Scientist: The target is Ribonuclease P protein component 2 from Archaeoglobales.
Target sequence: MKGLPPSLRRRYRYIAFEVISECKLNGSKLFEVFKETMLSLFGEMKPLGLELKYFDGRRGILRCYREALKDVKFGLNLVSNVENSRVVVVILGVGGTIKSCLRKFIGR
Starting binder, a 63-residue minibinder: QENREKIKKAIEKKRKNIKELFKEYSPEEAKKLLKKFLKQLKEQDFPDYYKEFITIVEELLKQ

This is the structural model for those sequences.
Amino acid sequence: MKGLPPSLRRRYRYIAFEVISECKLNGSKLFEVFKETMLSLFGEMKPLGLELKYFDGRRGILRCYREALKDVKFGLNLVSNVENSRVVVVILGVGGTIKSCLRKFIGR
Amino acid sequence: QENREKIKKAIEKKRKNIKELFKEYSPEEAKKLLKKFLKQLKEQDFPDYYKEFITIVEELLKQ
């Protein structure tokens, strides 16, 4: 038996983004900064559903809950440093699946 | 030199992202979040381009 009906289950969204940096970035460190930024903005443990699904050193896909989408987009725009390197994070777009984001925004 | 041009283009695109994002938020919600973030950031140095981002958001909040 399924748990909750589809209309009551949390659904994900996938944010495609690009990072402009002078140095190559480690995906794990980038994700830590994303999480720290969201914690600073939204407090304790607001459920955001964050997961870094793809990162090639320049472009990535960040998963979040549908309900958290605009909060996560806001926080991404405030990221300025990773590993003592200056960065600029630019949102390329949003998709309902990883495949859609790869095709539309990454070109895969 | 090329890196500076890439950063300039990224800042222009970021300005558009921020403007569009505020259409999805109420000005009051965005103001609360930014004030909270700014309070924490006063304890740290910001890069110069990030100061421009803050200025853009503050100007949007005045409207």
């Amino acid at each position: 038996m399924k748990g909750l009906p589809p209309s009551l289950r949390r659904r994900y969204r996938y944010i495609a983004f690009e990072v402009i940096s002078e140095c190559k970035l480690n995906g794990s460190k980038l994700f830590e900064v994303f999480k720290e930024t969201m914690l600073s903005l939204f407090g304790e443990m607001k459920p955001l559903g964050l997961e870094l699904k793809y990162f090639d050193g320049r472009r990535g896909i960040l998963r979040c809950y549908r309900e958290a989408l605009k909060d996560v987009k806001f926080g991404l725009n405030l990221v300025s440093n990773v590993e003592n390197s200056r960065v600029v994070v630019v949102i390329l777009g949003v998709g309902g699946t990883i495949k859609s984001c790869l095709r539309k925004f990454i070109g895969r | 030199q090329e890196n500076r041009e890439k950063i300039k283009k990224a800042i222009e695109k970021k300005r558009k992202n921020i403007k569009e994002l505020f259409k999805e938020y109420s000005p009051e919600e965005a103001k609360k979040l930014l004030k909270k973030f700014l309070k924490q950031l006063k304890e740290q140095d910001f890069p110069d381009y990030y100061k421009e981002f803050i200025t853009i958001v503050e100007e949007l909040l005045k409207q």

Colleague: The structures we discuss, and every effect on binding, are a prediction model's reasonable guesses; none of it has been measured.

Scientist: First variant: Ala10→Phe, in the binder's helix 1. The alanine packs against the target's Ile20 and Val88. Does this variant weaken or strengthen the association of the binder with the target?

Colleague: It is predicted to weaken it, so the parent sequence stays as it was. The variant's placement on the target is uncertain, which leaves no new contacts to read. Phenylalanine is greasy enough for this neighborhood, so my inference is that its size is the problem: a small residue already fits there.

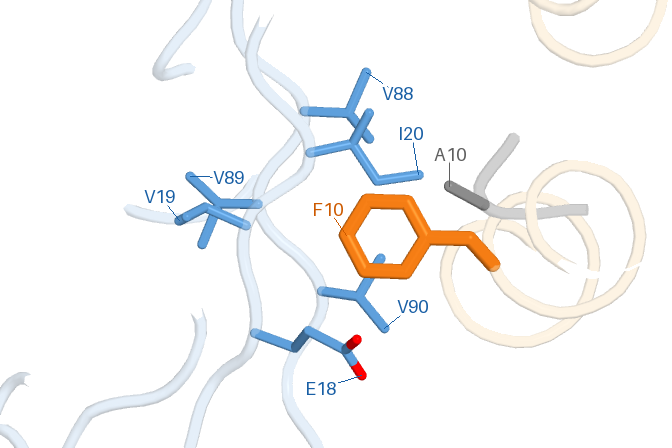
Close-up of Ala10→Phe near the target's Ile20, Val88 and Val90, with the old side chain gray, the new one orange and the target's residues blue. These views use one predicted model apiece and draw its polar contacts as dashes; a bond that most other predictions lack is treated as absent in the text.

Scientist: Next, Lys14→Leu, one turn further along helix 1. The lysine's side chain hydrogen-bonds to the backbone of the target's Asn77 and Val89, and also packs on Asn77. Say whether the substitution hurts or helps the binder's binding to the target.

Colleague: It hurts, according to the prediction, and the lysine is kept. The model can't settle how this variant sits, so leucine's own contacts are unknown. A likely reason is that leucine has no polar group with which to replace those hydrogen bonds.

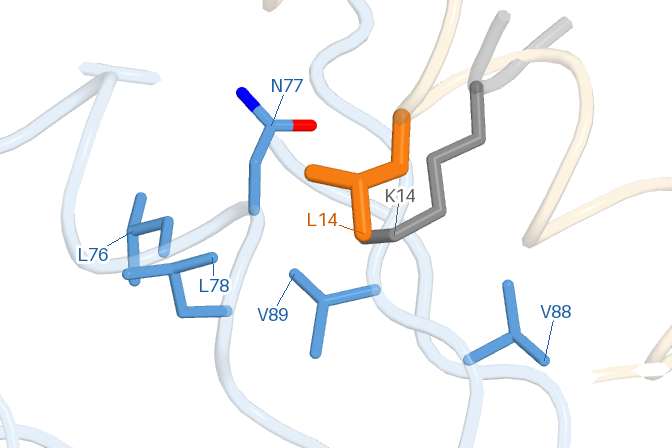
Close-up of Lys14→Leu, laid onto the earlier design's pose, near the target's Asn77 and Val89.

Scientist: Now two substitutions together in helix 1: Asn17→Ile and Leu21→Ile. Asn17's side chain hydrogen-bonds to the backbone of the target's Ile91, while Leu21 packs on the target's Lys73 and Phe74. Do they raise, lower or preserve binding to the target?

Colleague: They are predicted to raise it, so both isoleucines join the parent sequence. Each now packs on the target's Phe74. The binder also shifts: its Lys6 gains a salt bridge with the target's Glu18 and packs, like Ile7, on Ile20. In exchange, Lys13 leaves Val90, Ile18 leaves Asn77 and Glu24 loses its salt bridge with Lys73. Two greasy side chains meeting an aromatic ring probably help, but the pair was tried together, so neither can claim the gain.

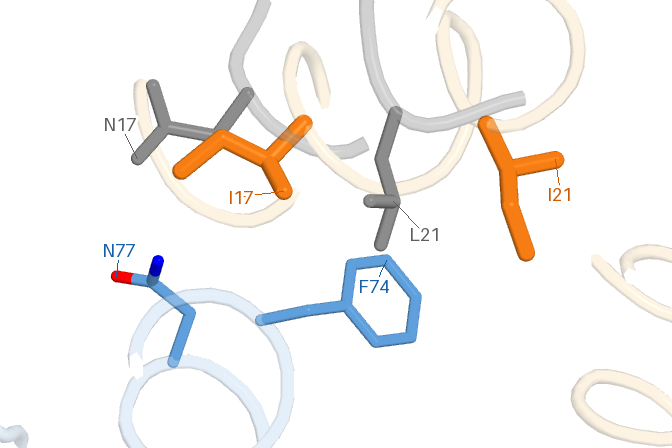
Close-up of Asn17→Ile and Leu21→Ile, with the old binder laid onto the new pose, near the target's Phe74 and Asn77.

Scientist: Back to position 14 in that new parent sequence, this time Lys14→Glu. The lysine packs on the target's Asn77. Does this damage binding to the target?

Colleague: It does; binding is expected to suffer badly, and the substitution is dropped. Again the model gives no trustworthy placement. Glutamate is polar, so polarity alone doesn't seem to be enough here. It reverses lysine's charge, and that is the likeliest culprit.

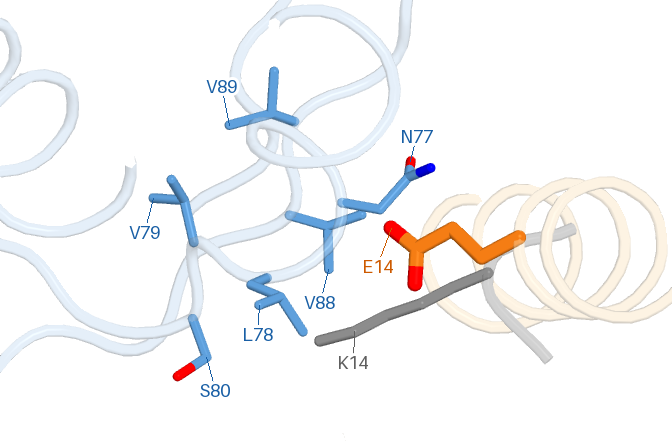
Close-up of Lys14→Glu near the target's Asn77, Val88 and Val89.

Scientist: What about Ile21→Arg? That isoleucine is one of the two newly added, and it packs on the target's Phe74. Does the variant weaken or strengthen the association?

Colleague: The predicted association weakens greatly, and isoleucine remains. No reliable arrangement emerges for the arginine. It is long and charged where the parent sequence has a compact greasy side chain against an aromatic ring, so the loss of that greasy contact probably matters.

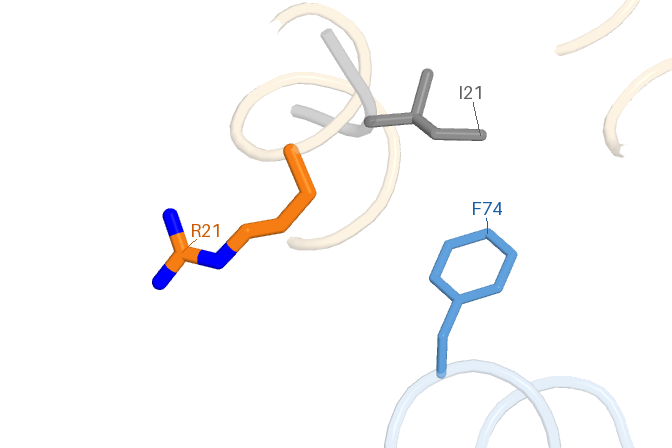
Close-up of Ile21→Arg, laid onto the earlier design's pose, near the target's Phe74.

Scientist: Another pair: Ala10→Pro in helix 1, and Tyr25→Glu in the loop after it. Ala10 now only grazes the target's Val88 and Val90. Tyr25 packs on the target's Lys70 and Asp71 and hydrogen-bonds to Asp71. Does the pair hurt or help?

Colleague: It hurts, by a large predicted margin, and neither substitution is kept. The model is unsure where either new residue ends up. Proline tends to disrupt a helix, and glutamate would put a negative charge beside the target's negative Asp71. Either could be to blame; the pair can't tell us which.

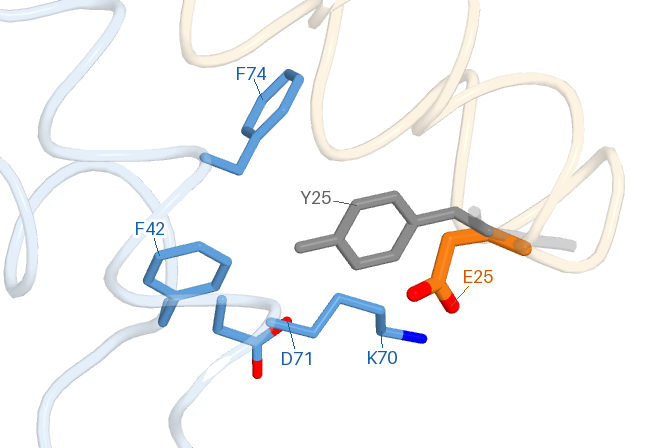
Close-up of Tyr25→Glu, laid onto the earlier design's pose, near the target's Lys70, Asp71 and Phe74.

Scientist: Tyr49→Glu, in helix 3. The tyrosine lies at the edge of the interface, with only light contact to the target's Arg86, Val87 and Val88. Does it raise, lower or preserve binding?

Colleague: The prediction is that it raises binding, so Glu49 enters the parent sequence. The glutamate itself has no steady contact with the target. The gains are next door: the binder's Gln44 hydrogen-bonds to Ser80, the backbone of Asp45 to Asn81, and Asp48 forms a salt bridge with Arg86. Added negative charge near the positive Arg86 may help, though that is a guess, since Glu49 doesn't touch it steadily.

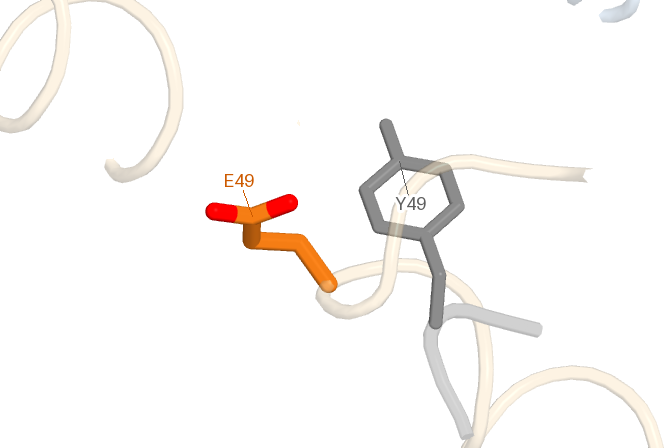
Close-up of Tyr49→Glu, with the old binder laid onto the new pose and no target residue close enough to be drawn.

Scientist: Position 10 again: Ala10→Met. The alanine still makes only light contact with the target's Val88 and Val90. Does methionine damage binding to the target?

Colleague: It does; predicted binding suffers severely, and alanine stays. The methionine has no dependable placement. It is flexible and greasy, yet does no better than phenylalanine did, which fits the idea that added bulk is poorly tolerated here.

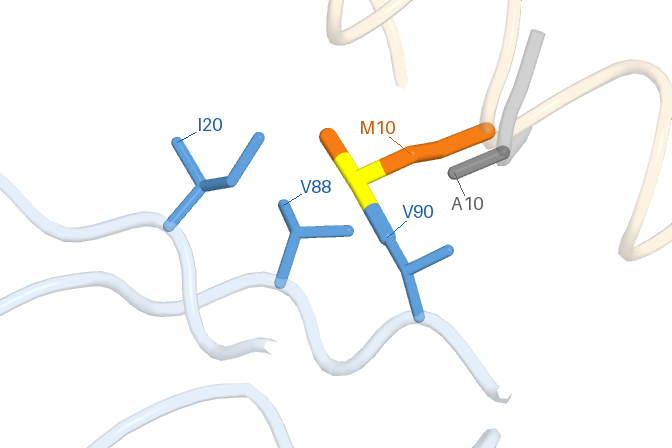
Close-up of Ala10→Met near the target's Ile20, Val88 and Val90.

Scientist: Then two loop substitutions, Gln44→Met and Phe46→Tyr. Gln44 hydrogen-bonds to the target's Ser80, and Phe46 packs on that same serine. Does this variant weaken or strengthen the association?

Colleague: It weakens it, by prediction, and the parent sequence is unchanged. Met44 packs on the target's Asn81, while Tyr46 keeps the packing on Ser80 and adds a hydrogen bond to it. Lys14 also regains its bond to Asn77's backbone. But Asp45 loses its backbone bond to Asn81, and both Asp45 and Asp48 lose their salt bridges with Arg86. Losing those charge pairs is a plausible cause; which substitution triggers it is unclear.

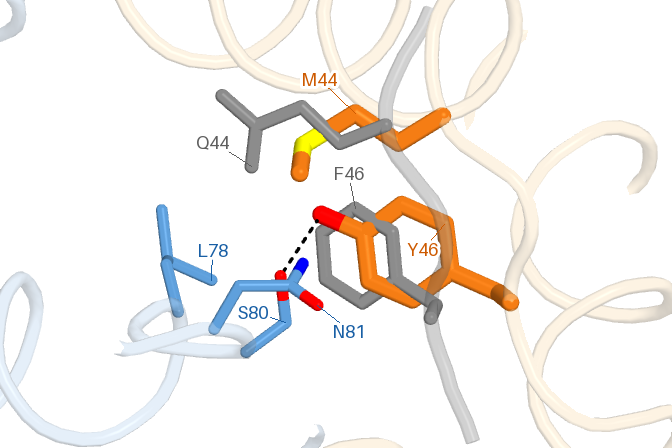
Close-up of Gln44→Met and Phe46→Tyr near the target's Ser80 and Asn81.

Scientist: Leu33→Met in helix 2, together with Gln44→Ala in the loop. Leu33 packs on the target's Leu41, Phe42 and Phe74; Gln44 hydrogen-bonds to Ser80. Hurt or help?

Colleague: The pair hurts, and the predicted drop is large, so both are rejected. Met33 still packs on Phe42 and Phe74 but not on Leu41. Ala44 barely reaches Ser80 and Asn81, and has no side-chain polar group to bond with. Nearby, Pro47 comes off Arg86, Asp48 loses its salt bridge there, and Asp45's backbone bond moves from Asn81 to Arg86. Both sites lose something, so the blame can't be divided.

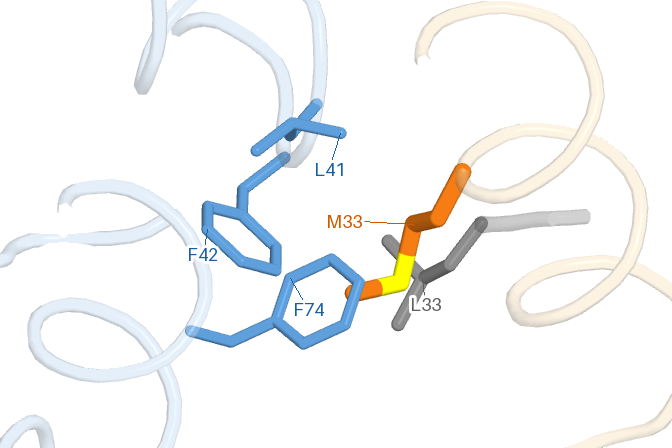
Close-up of Leu33→Met near the target's Leu41, Phe42 and Phe74.

Scientist: Lys6→Phe, near the start of helix 1. The lysine forms a salt bridge with the target's Glu18 and packs on Ile20, although the target's positive Arg58 and Arg59 are close by. Does the substitution raise, lower or preserve binding?

Colleague: It is predicted to lower it a great deal, and the lysine stays. Phe6 still packs on Ile20, but being uncharged it can't pair with Glu18. That lost salt bridge is the likely reason, even though the change also relieves the crowding of positive charges. Asn3, Ile7 and Lys36 each lose a contact too, while Tyr25 gains packing on Asp71.

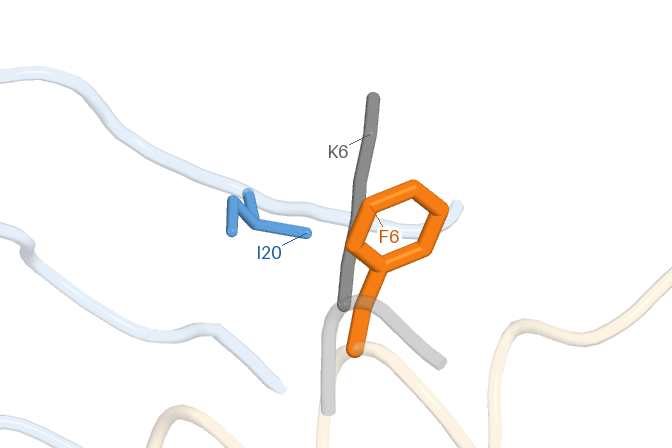
Close-up of Lys6→Phe, with the old binder laid onto the new pose, near the target's Ile20.

Scientist: Phe46→Leu in the loop and Tyr50→Arg in helix 3, together. Phe46 packs on the target's Ser80; Tyr50 lightly touches Asn77, Val79 and Val88. Does this damage binding?

Colleague: It does; binding is predicted to fall sharply, and the parent sequence holds. Leu46 has no steady contact with the target. Arg50 packs on Asn81 and hydrogen-bonds to it, but the whole pose moves and Lys6 loses its salt bridge with Glu18. The new bond evidently doesn't compensate in the prediction. Which substitution moves the binder can't be told.

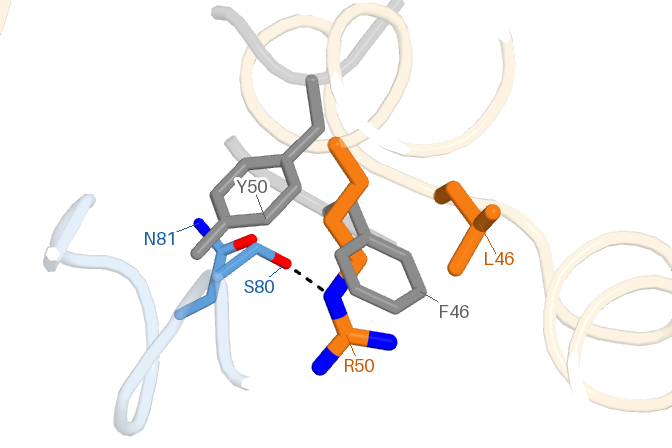
Close-up of Phe46→Leu and Tyr50→Arg, with the old binder laid onto the new pose, near the target's Ser80 and Asn81.

Scientist: A gentler pair in helix 1: Lys6→Arg and Ile18→Leu. Lys6 bridges to the target's Glu18 and packs on Ile20; Ile18 packs on Phe74. Does the variant weaken or strengthen the association?

Colleague: It weakens it, and the model expects a large loss, so neither is adopted. Yet Arg6 keeps both the salt bridge and the packing, and Leu18 still packs on Phe74. The visible losses are distant: Asp45's backbone bond to Asn81 and Asp48's salt bridge with Arg86. The local contacts don't explain the size of the drop.

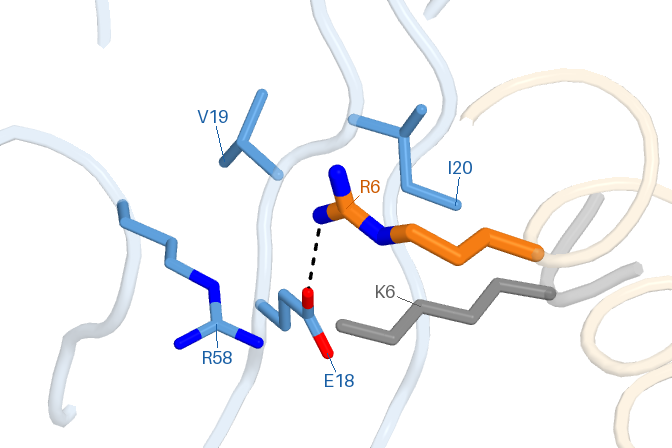
Close-up of Lys6→Arg near the target's Glu18, Ile20 and Arg58.

Scientist: Lys36→Arg, in helix 2. The lysine's side chain hydrogen-bonds to the backbone of the target's Ser40 and Leu41 and packs on Leu41. Does it hurt or help?

Colleague: It hurts, on the model's estimate, and lysine is retained. Arg36 keeps its bond and packing at Leu41 but not the bond to Ser40. Elsewhere, Glu49 picks up a salt bridge with Arg86 as Asp45 and Asp48 lose theirs. Charge is unchanged, so the different shape of arginine's head group may be what matters.

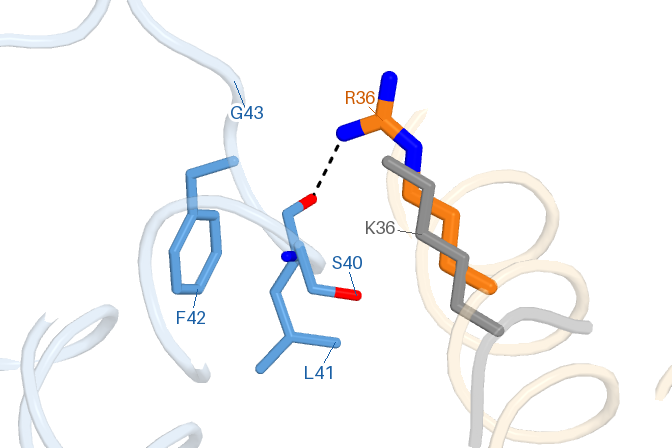
Close-up of Lys36→Arg near the target's Ser40 and Leu41.

Scientist: Leu33→Ala and Phe46→His. Leu33 packs on the target's Leu41, Phe42 and Phe74, and Phe46 on Ser80. Does this pair raise, lower or preserve binding?

Colleague: The pair lowers it heavily in the prediction, and both original residues stay. Neither new side chain has a confident position. Alanine is too short to fill leucine's space, which probably costs greasy contact, but histidine's share can't be separated out.

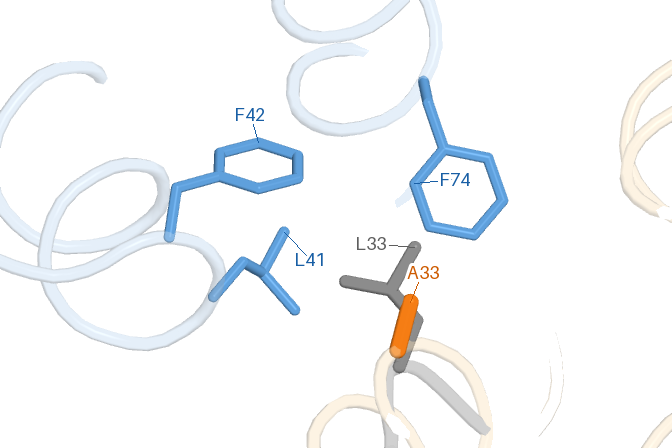
Close-up of Leu33→Ala near the target's Leu41, Phe42 and Phe74.

Scientist: Phe22→Tyr, in helix 1. The phenylalanine has no steady contact with the target. Does tyrosine damage binding?

Colleague: It doesn't; predicted binding improves, and Tyr22 is carried forward. Tyrosine doesn't steadily touch the target either. Around it, Lys6 adds packing on Glu18, Ala10 packs on Val90, and Lys14 hydrogen-bonds to Asn77's backbone, while Ile18 leaves Phe74. The contacts show no direct cause; the effect seems to be indirect.

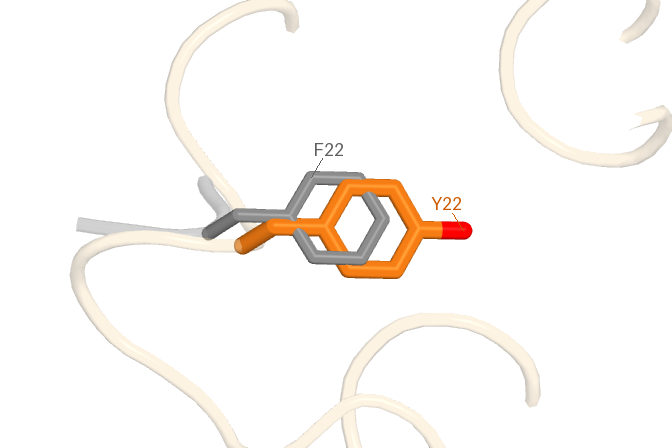
Close-up of Phe22→Tyr, with no target residue close enough to be drawn.

Scientist: Which design is best overall, then?

Colleague: This one, with Asn17→Ile, Leu21→Ile, Phe22→Tyr and Tyr49→Glu. It is predicted to bind far better than the starting sequence.
Final binder: QENREKIKKAIEKKRKIIKEIYKEYSPEEAKKLLKKFLKQLKEQDFPDEYKEFITIVEELLKQ

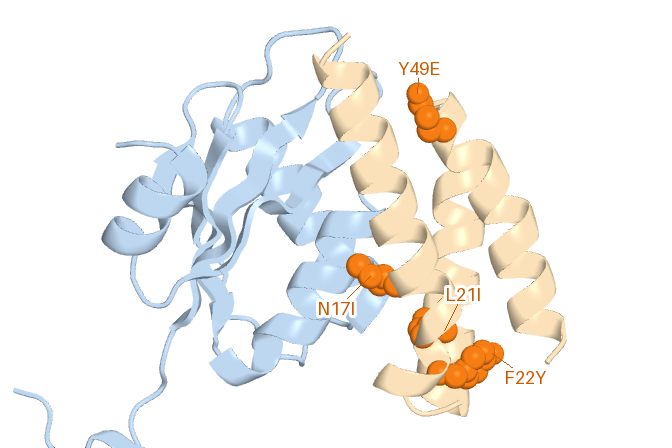
The whole final complex, with the target pale blue, the binder pale orange and the side chains that differ from the start shown as orange spheres.

Scientist: What does this target want from a binder?

Colleague: The predictions favor a greasy center with well-placed charges around it. Isoleucine at 17 and 21 and leucine at 33 suit the target's Phe74, with Leu33 also covering Leu41 and Phe42. Arginine at 21 is strongly disfavored. Shortening or swapping Leu33 coincides with large losses, though always alongside another substitution.

Scientist: And the charged positions?

Colleague: Keep lysine at 6, facing Glu18, at 14, beside Asn77 and Val89, and at 36, by Ser40 and Leu41. Leucine or glutamate at 14 fares worse, as does arginine at 36. Arginine at 6 was only tested with a second change, so that verdict is less certain. Asp45 and Asp48 supply negative charge for the target's Arg86, and Glu49 goes with a predicted gain without touching the target steadily.

Scientist: What should a designer avoid?

Colleague: Bulk at position 10, where alanine sits against Val90 and both larger greasy residues do worse. Be wary of changing Tyr25, Gln44, Phe46 or Tyr50: every variant there loses predicted binding, but each was paired, so the individual blame is open. And don't judge a substitution by its own contacts alone; Tyr22 and Glu49 both come with improvements that their direct contacts don't explain.